Recognition of the FliG C-terminal domain by a helical minibinder

The target, a FliG C-terminal domain-containing flagellar motor switch protein from unclassified Rhodospirillales, had this sequence: MDVSVNKTGQNTYVVALGEKRAVLNDKDMKKLLRQVVETLLPDVIKLAPRPEDLPFRLKHANIVGVQTFLKSVDHAELVVFLKATEKDGPLQKKMQGAMDPASRKAMTEDLAQLAKAEQPPAMVERAFKNLTLKLNELEASGVIAYDT

The 68-residue minibinder began as: SEEIIEIIRERLFLLRLRARKLIKRHAAAGGAEDEAYEDERLRILIEIAILEAILEELEEEAAEEEQQ

Computed backbone of the complex, before any changes:
């Protein structure tokens, strides 16, 4: 269906949807825009934390919250995540800096061993999902907060 | 290319976070109808919609280039 919007006067717009036309003023256009945006982007669905945001969430989170997160998560899933994000220097630096020395050493050794193996995409996806669920719990309890 | 995609993804994350904080603050204040709140919420949602459309196009272009 052909869709067009044309300003035809100072306070006059013609919206065409195929063969049908409607004449709108500025106020009508704002209402239309609001309805379109709210229909395409309902707050609940579009504002929920996404697994792909995990690197950004951790990079922007408070350091004490990140320390708690690292102690709370499954180690094997954390190894998978850190390997999958190895090219993100700022993330790697923050995560390693938030680990105690023994945990950092163990993580470095596990990452080195993992470099010899190919990680299935489903394993990476599962790690992101599970780590995201834990981060959501810590955010809800106030342990994780962000600097915006 | 990939740098631009990552910049847009981070901007989207920050916008979603800002929107969630705005909605939460409004609810904590009683949730009364407030034109200033609704206008700010709409502005954030519009920017999210625009950036998601741009990101979708960029991701399609990147996927097509990799298939060569």

The site was largely helical. Binder helix 1 lay against target D53, F56, R57 and H60 and reached the target's L47, P49, Y146 and T148. Binder helix 2 met the target's L33 and L41, along with its charged K30, R34, E38 and R50. All structures and outcomes here came from computation, and none from an assay. Each candidate was made from the best design so far, the incumbent, and compared with it.

Our model estimated that A49->Y left binding about the same. The helix 2 alanine had rested on target L41. Tyrosine kept that contact and reached target L40, while binder L45 settled against target V37. The ring found room but brought no evident benefit, so the starting design remained the incumbent.

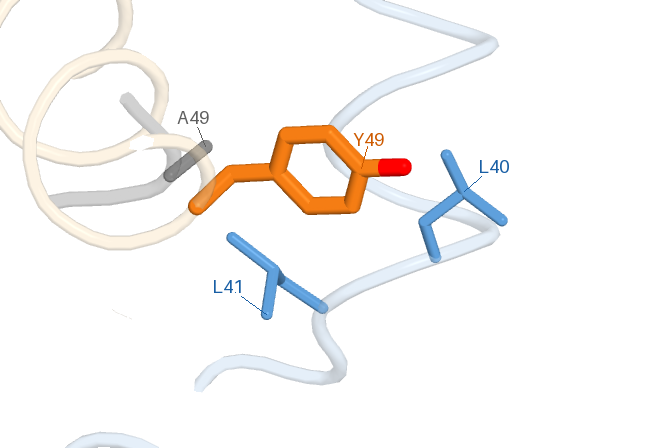
A49->Y beside target L40 and L41, with the old side chain gray, the new one orange and target residues blue. Dashes in these pictures mark polar contacts in a single prediction; only those that persist from model to model count as bonds in the text.

The sequence containing R16->L was predicted to bind more loosely. The helix 1 arginine had lain against target L47, close to the like charge of target R50. Leucine might have been expected to relieve that repulsion, yet the candidate could not be placed reliably on the target and was dropped. Arginine's length or polar tip perhaps suited this partly charged surface.

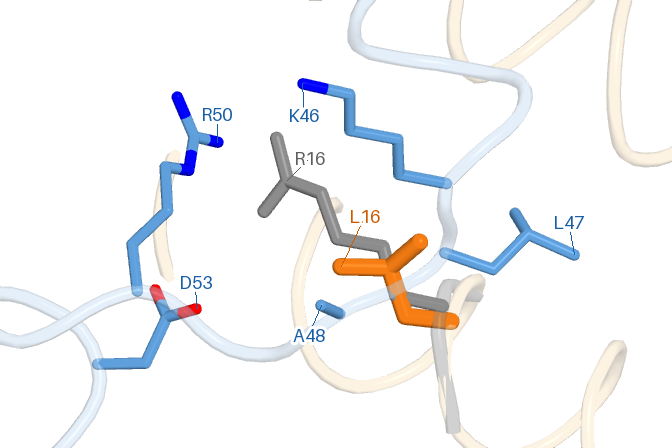
R16->L with target K46, L47, R50 and D53.

E6->F + F13->Q probably impaired binding, by the model's estimate. On helix 1, E6 had only grazed target F56, whereas F13 had nestled among target D53, F56, R57 and H60. No dependable complex emerged, and the pair was rejected. Losing a well-surrounded ring to a polar amide was a plausible cause, though the swaps were not separated.

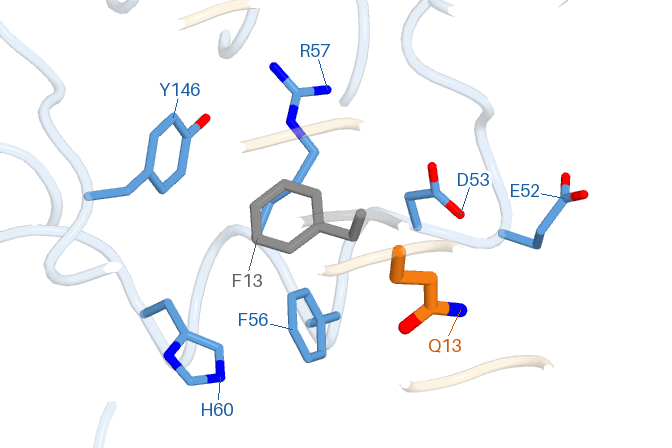
F13->Q with target D53, F56, R57 and H60.

With L17->R + R20->Q in the binder, the complex was predicted to be far less stable. Binder L17 had leaned on target Y146 and T148. Its helix 1 neighbor R20 had touched target L47 and P49, hydrogen-bonded to the L47 backbone and paired with target E139. The discarded candidate had no trustworthy placement, leaving open whether the new charge at 17 or the lost one at 20 mattered more.

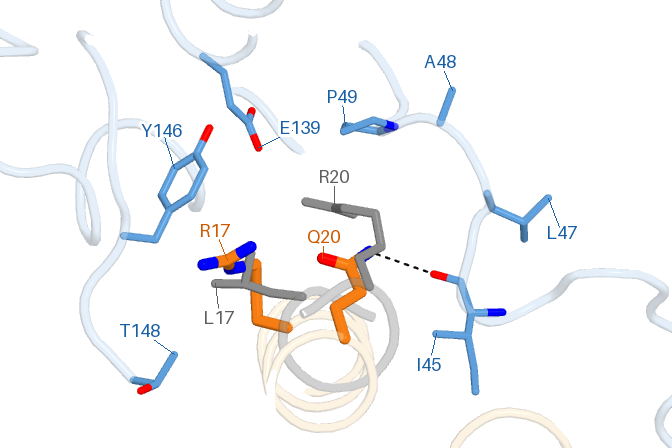
L17->R + R20->Q with target L47, P49, E139, Y146 and T148.

The modelled grip of the A19->Q variant loosened. The methyl group of this helix 1 alanine had sat against target L47. With glutamine the binding geometry became uncertain, which suggested that a longer, polar side chain fitted poorly against the leucine. Alanine stayed.

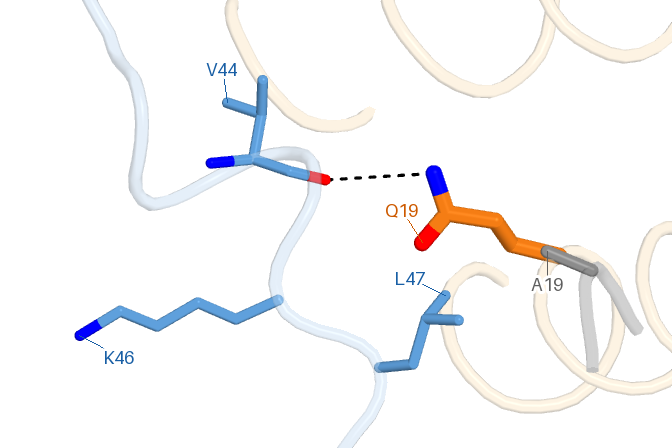
A19->Q with target V44, K46 and L47.

Our model estimated that R9->K + L45->F boosted binding. On helix 1, lysine lay against target F56 as arginine had. On helix 2, L45 had scarcely reached target V37, whereas phenylalanine extended to target L47. The added nonpolar contact was a possible explanation, but the gain belonged to the pair, and both swaps entered the new incumbent.

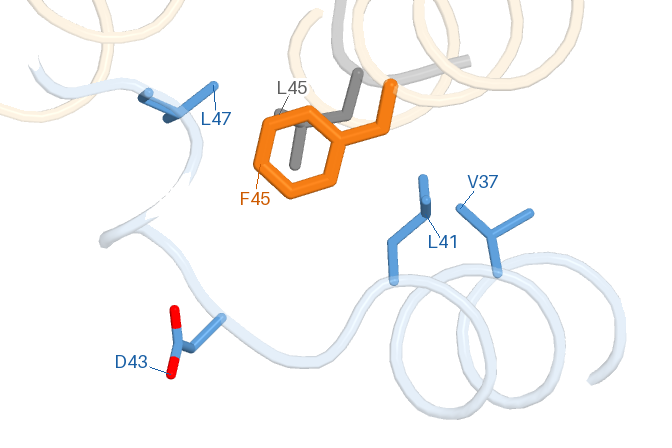
L45->F with target V37, L41 and L47.

The sequence containing L17->F + R20->E was predicted to bind far more loosely. It put a bulkier ring where leucine had met target Y146 and T148, and an acid where arginine had bonded to the backbone of target L47. The model found no convincing arrangement, and neither swap was kept. Crowding at 17 and repulsion from target E139 were both conceivable.

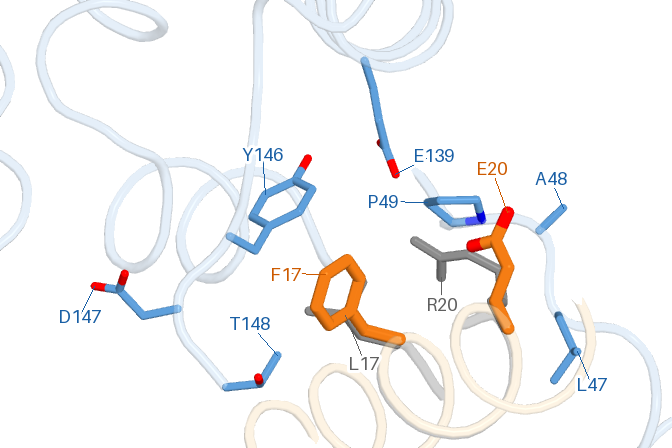
L17->F + R20->E with target L47, P49, E139 and Y146.

E10->W probably weakened binding in the modelled complex. The helix 1 glutamate had rested on target F56 and hydrogen-bonded to target H60. Tryptophan touched both, and target Y146 too, but lacked the hydrogen bond. Binder F13 also reached Y146, while binder L14 lost target H60 and binder L17 lost target T148. Extra surface apparently could not repay these losses, and glutamate was retained.

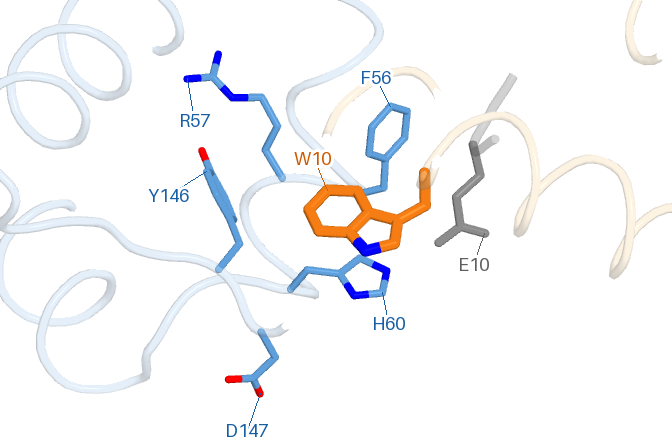
E10->W with target F56, H60 and Y146.

Once the binder acquired F13->W, the complex was predicted to be more stable. Tryptophan preserved phenylalanine's contacts with target D53, F56, R57 and H60 and added target Y146. Binder L14 shifted from target H60 to T148, which binder L17 no longer touched. The larger ring seemed to fill this hollow of aromatic rings and charged side chains more completely, and the candidate became the incumbent.

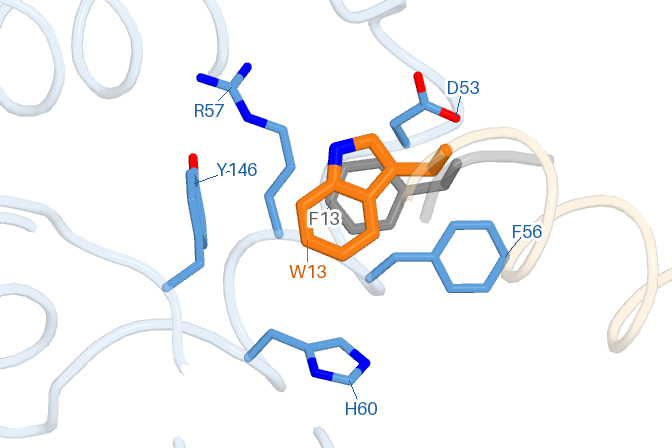
F13->W with target D53, F56, R57, H60 and Y146.

The computed grip of the D39->Y + L42->E variant slackened. On helix 2, D39 had formed a salt bridge with target K30, and L42 had lain along target K30 and R34. Neither replacement held a steady contact, although the glutamate had basic residues nearby. An opposite charge in the vicinity was evidently no guarantee of a salt bridge. The pair was set aside.

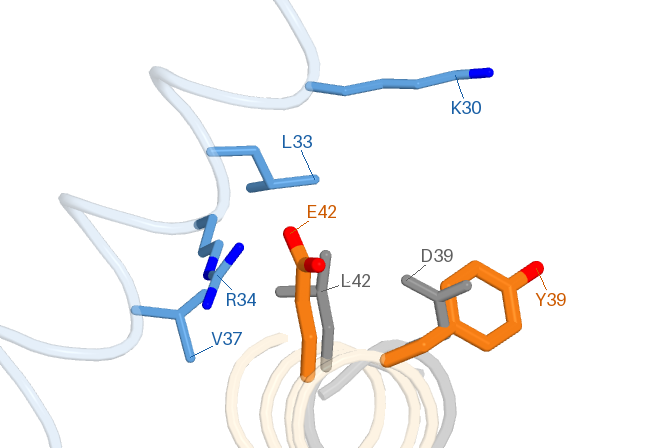
D39->Y + L42->E with target K30, L33, R34 and V37.

Our model estimated that E10->L + R41->Q diminished binding. Leucine touched target F56 and H60 but could not form glutamate's hydrogen bond. On helix 2, position 41 traded a salt bridge with target E38 for a hydrogen bond to target R34. The binder also shifted, its W13 leaving target H60 and gaining target P49 while its E6 bonded to H60. Either lost polar link might have contributed, and the incumbent stood.

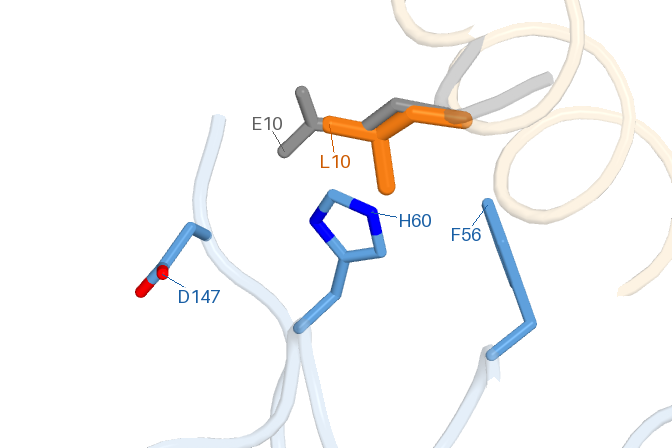
E10->L with target F56, H60 and D147, the old binder laid onto the new pose.

The sequence containing F45->L was predicted to bind about as tightly as the incumbent. Phenylalanine by then spanned target V37, L41 and L47. Leucine kept only V37, while binder R16 gained contact with target R50. The ring was thus dispensable in this background, which cautioned against crediting it alone for the earlier paired gain. Without an improvement, F45 stayed.

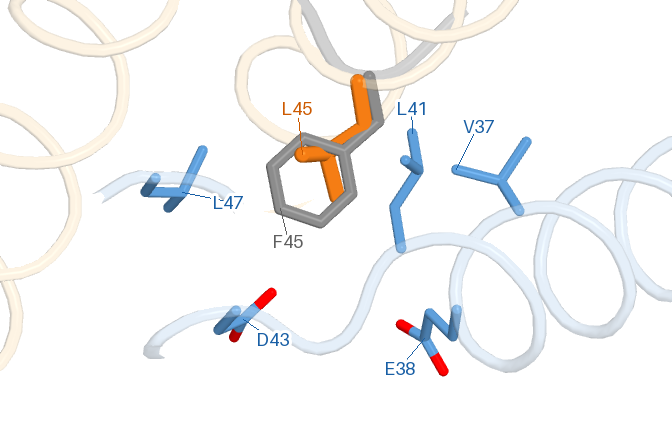
F45->L with target V37, L41 and L47.

E6->Y probably improved binding, according to the prediction. Where glutamate had merely brushed target F56, tyrosine lay against target P55, F56 and D88 and hydrogen-bonded to D88. Binder K9 gained a salt bridge with target E52, and binder E10 one with target K59, although binder L14 left target T148. A ring with a hydroxyl tip appeared well matched to a nonpolar ledge ending in an acid. This candidate became the incumbent.

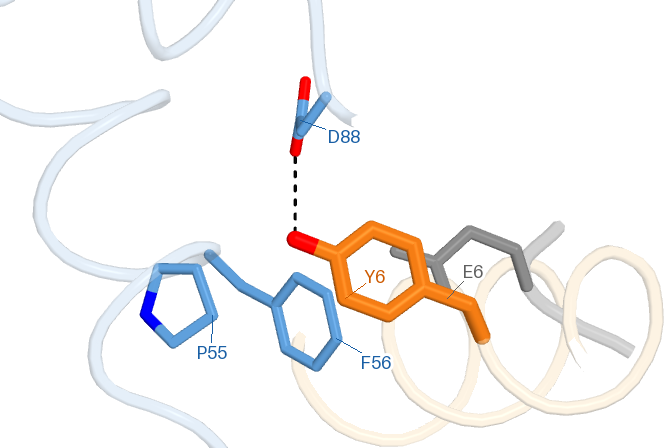
E6->Y with target P55, F56 and D88.

Given E10->D + E52->D in the binder, the complex was expected to be less stable. Aspartate at 10 retained the contacts with target F56, K59 and H60. Position 52, on helix 2, exchanged faint contacts with target L41 and R50 for one with target V44. Elsewhere, binder K9 lost target E52 and binder L14 lost target H60. Shortening the acids may have disturbed these neighbors indirectly, and both glutamates were kept.

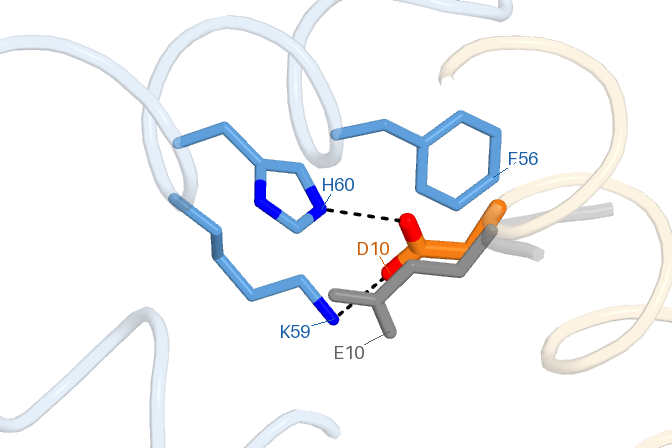
E10->D with target F56, K59 and H60.

The predicted grip of the I48->R variant loosened. The helix 2 isoleucine had rested on target L41, whereas arginine formed a salt bridge with target D43. Binder R16 paired with target D53 and binder E38 with target R34, but R16 left target L47 and binder K9 lost its bridge to target E52. Exposed ion pairs, which compete with water, seemingly made a poor trade for nonpolar contact. Isoleucine remained.

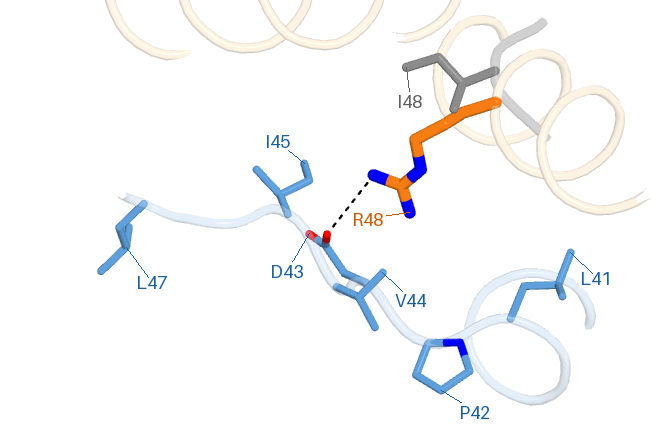
I48->R with target L41, D43 and L47.

Our model estimated that E38->M made no real difference to binding. This helix 2 glutamate had hardly touched target R34, and methionine lay more fully against it. The added contact was perhaps too peripheral to matter, and the swap was not adopted.

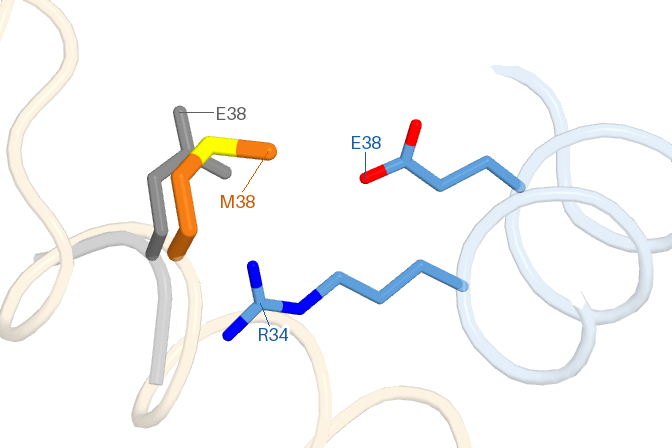
Binder E38->M with target R34 and E38.

The sequence containing R20->L was predicted to bind with much the same tightness. Leucine stayed against target L47 but gave up arginine's backbone hydrogen bond and its contact with target P49. Arginine was retained, though it was not essential here. That hinted that the earlier paired losses arose from position 17, or from glutamine and glutamate suiting position 20 less well than leucine.

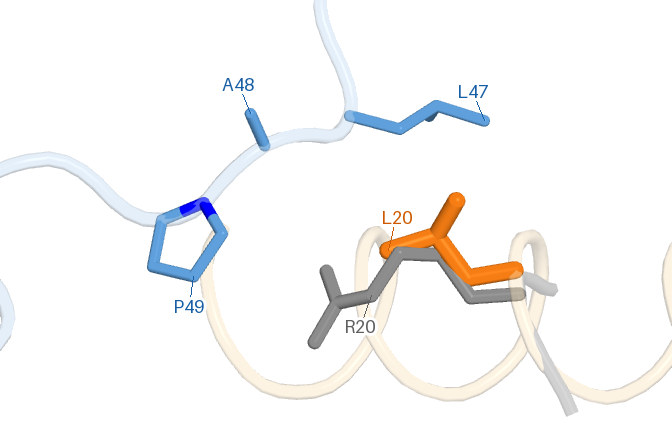
R20->L with target L47, A48 and P49.

E10->K + A19->L probably impaired binding severely, as modelled. Lysine reversed a charge that had paired with target K59 and bonded to target H60, while leucine added bulk against target L47. The candidate had no credible docking position and was rejected. Repulsion at 10 and crowding at 19 each agreed with earlier results, but their shares could not be told apart.

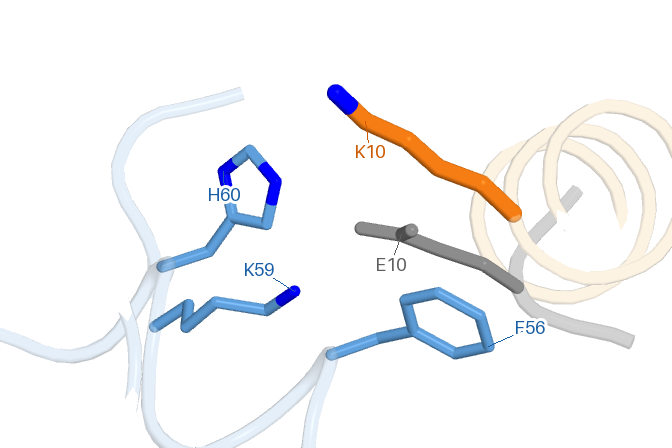
E10->K with target F56, K59 and H60.

With E38->K in the binder, the complex was predicted to be about as stable as before. Lysine, like glutamate, only skimmed target R34. Binder E10 gained packing against target K59, and binder R20 against target A48. Tolerance of an acid, a base and methionine marked position 38 as a likely bystander, and the incumbent was unchanged.

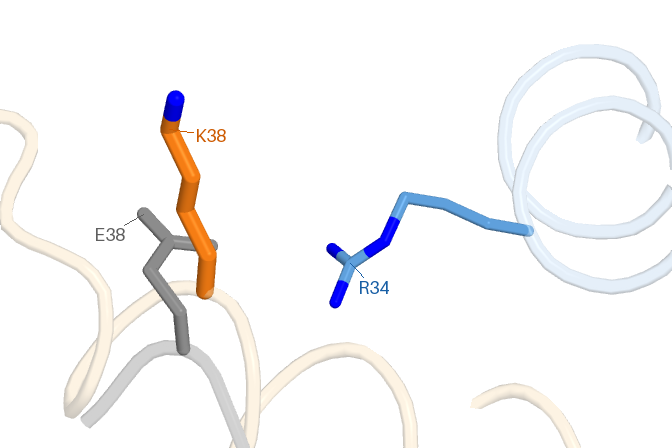
E38->K with target R34.

The best design carried E6->Y + R9->K + F13->W + L45->F. It was predicted to bind far better than the start, with a confidently modelled interface, and its sequence was: SEEIIYIIKERLWLLRLRARKLIKRHAAAGGAEDEAYEDERLRIFIEIAILEAILEELEEEAAEEEQQ

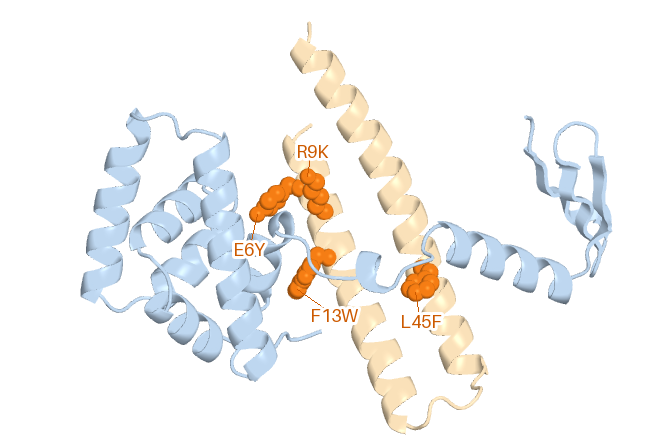
The whole final complex, with the target pale blue, the binder pale orange and side chains that differ from the start as orange spheres.

The predictions favored a binder anchored by aromatic residues on helix 1: tryptophan at 13 among target D53, F56, R57, H60 and Y146, and tyrosine at 6 across target P55 and F56, bonded to D88. Between them, glutamate at 10 suited target K59 and H60, and lysine at 9 paired with target E52. Around target L47, the predictions preferred arginine at 16 and a small alanine at 19, with arginine or leucine acceptable at 20. Leucine at 17, against target Y146, was safest kept, although it was replaced only in paired swaps.

On helix 2, the predictions favored nonpolar side chains facing the target's L33, V37 and L41: leucine at 42, phenylalanine or leucine at 45 and isoleucine at 48. Binder R41 supplied a bridge to target E38, while binder positions 38 and 49 tolerated the swaps tried. Candidates were predicted to fare worse when they replaced E10, enlarged A19, made position 13 polar or put charge at 17, 42 or 48, though much of that evidence came from paired swaps. Added contacts tended to help when they extended the existing fit and left its main interactions intact.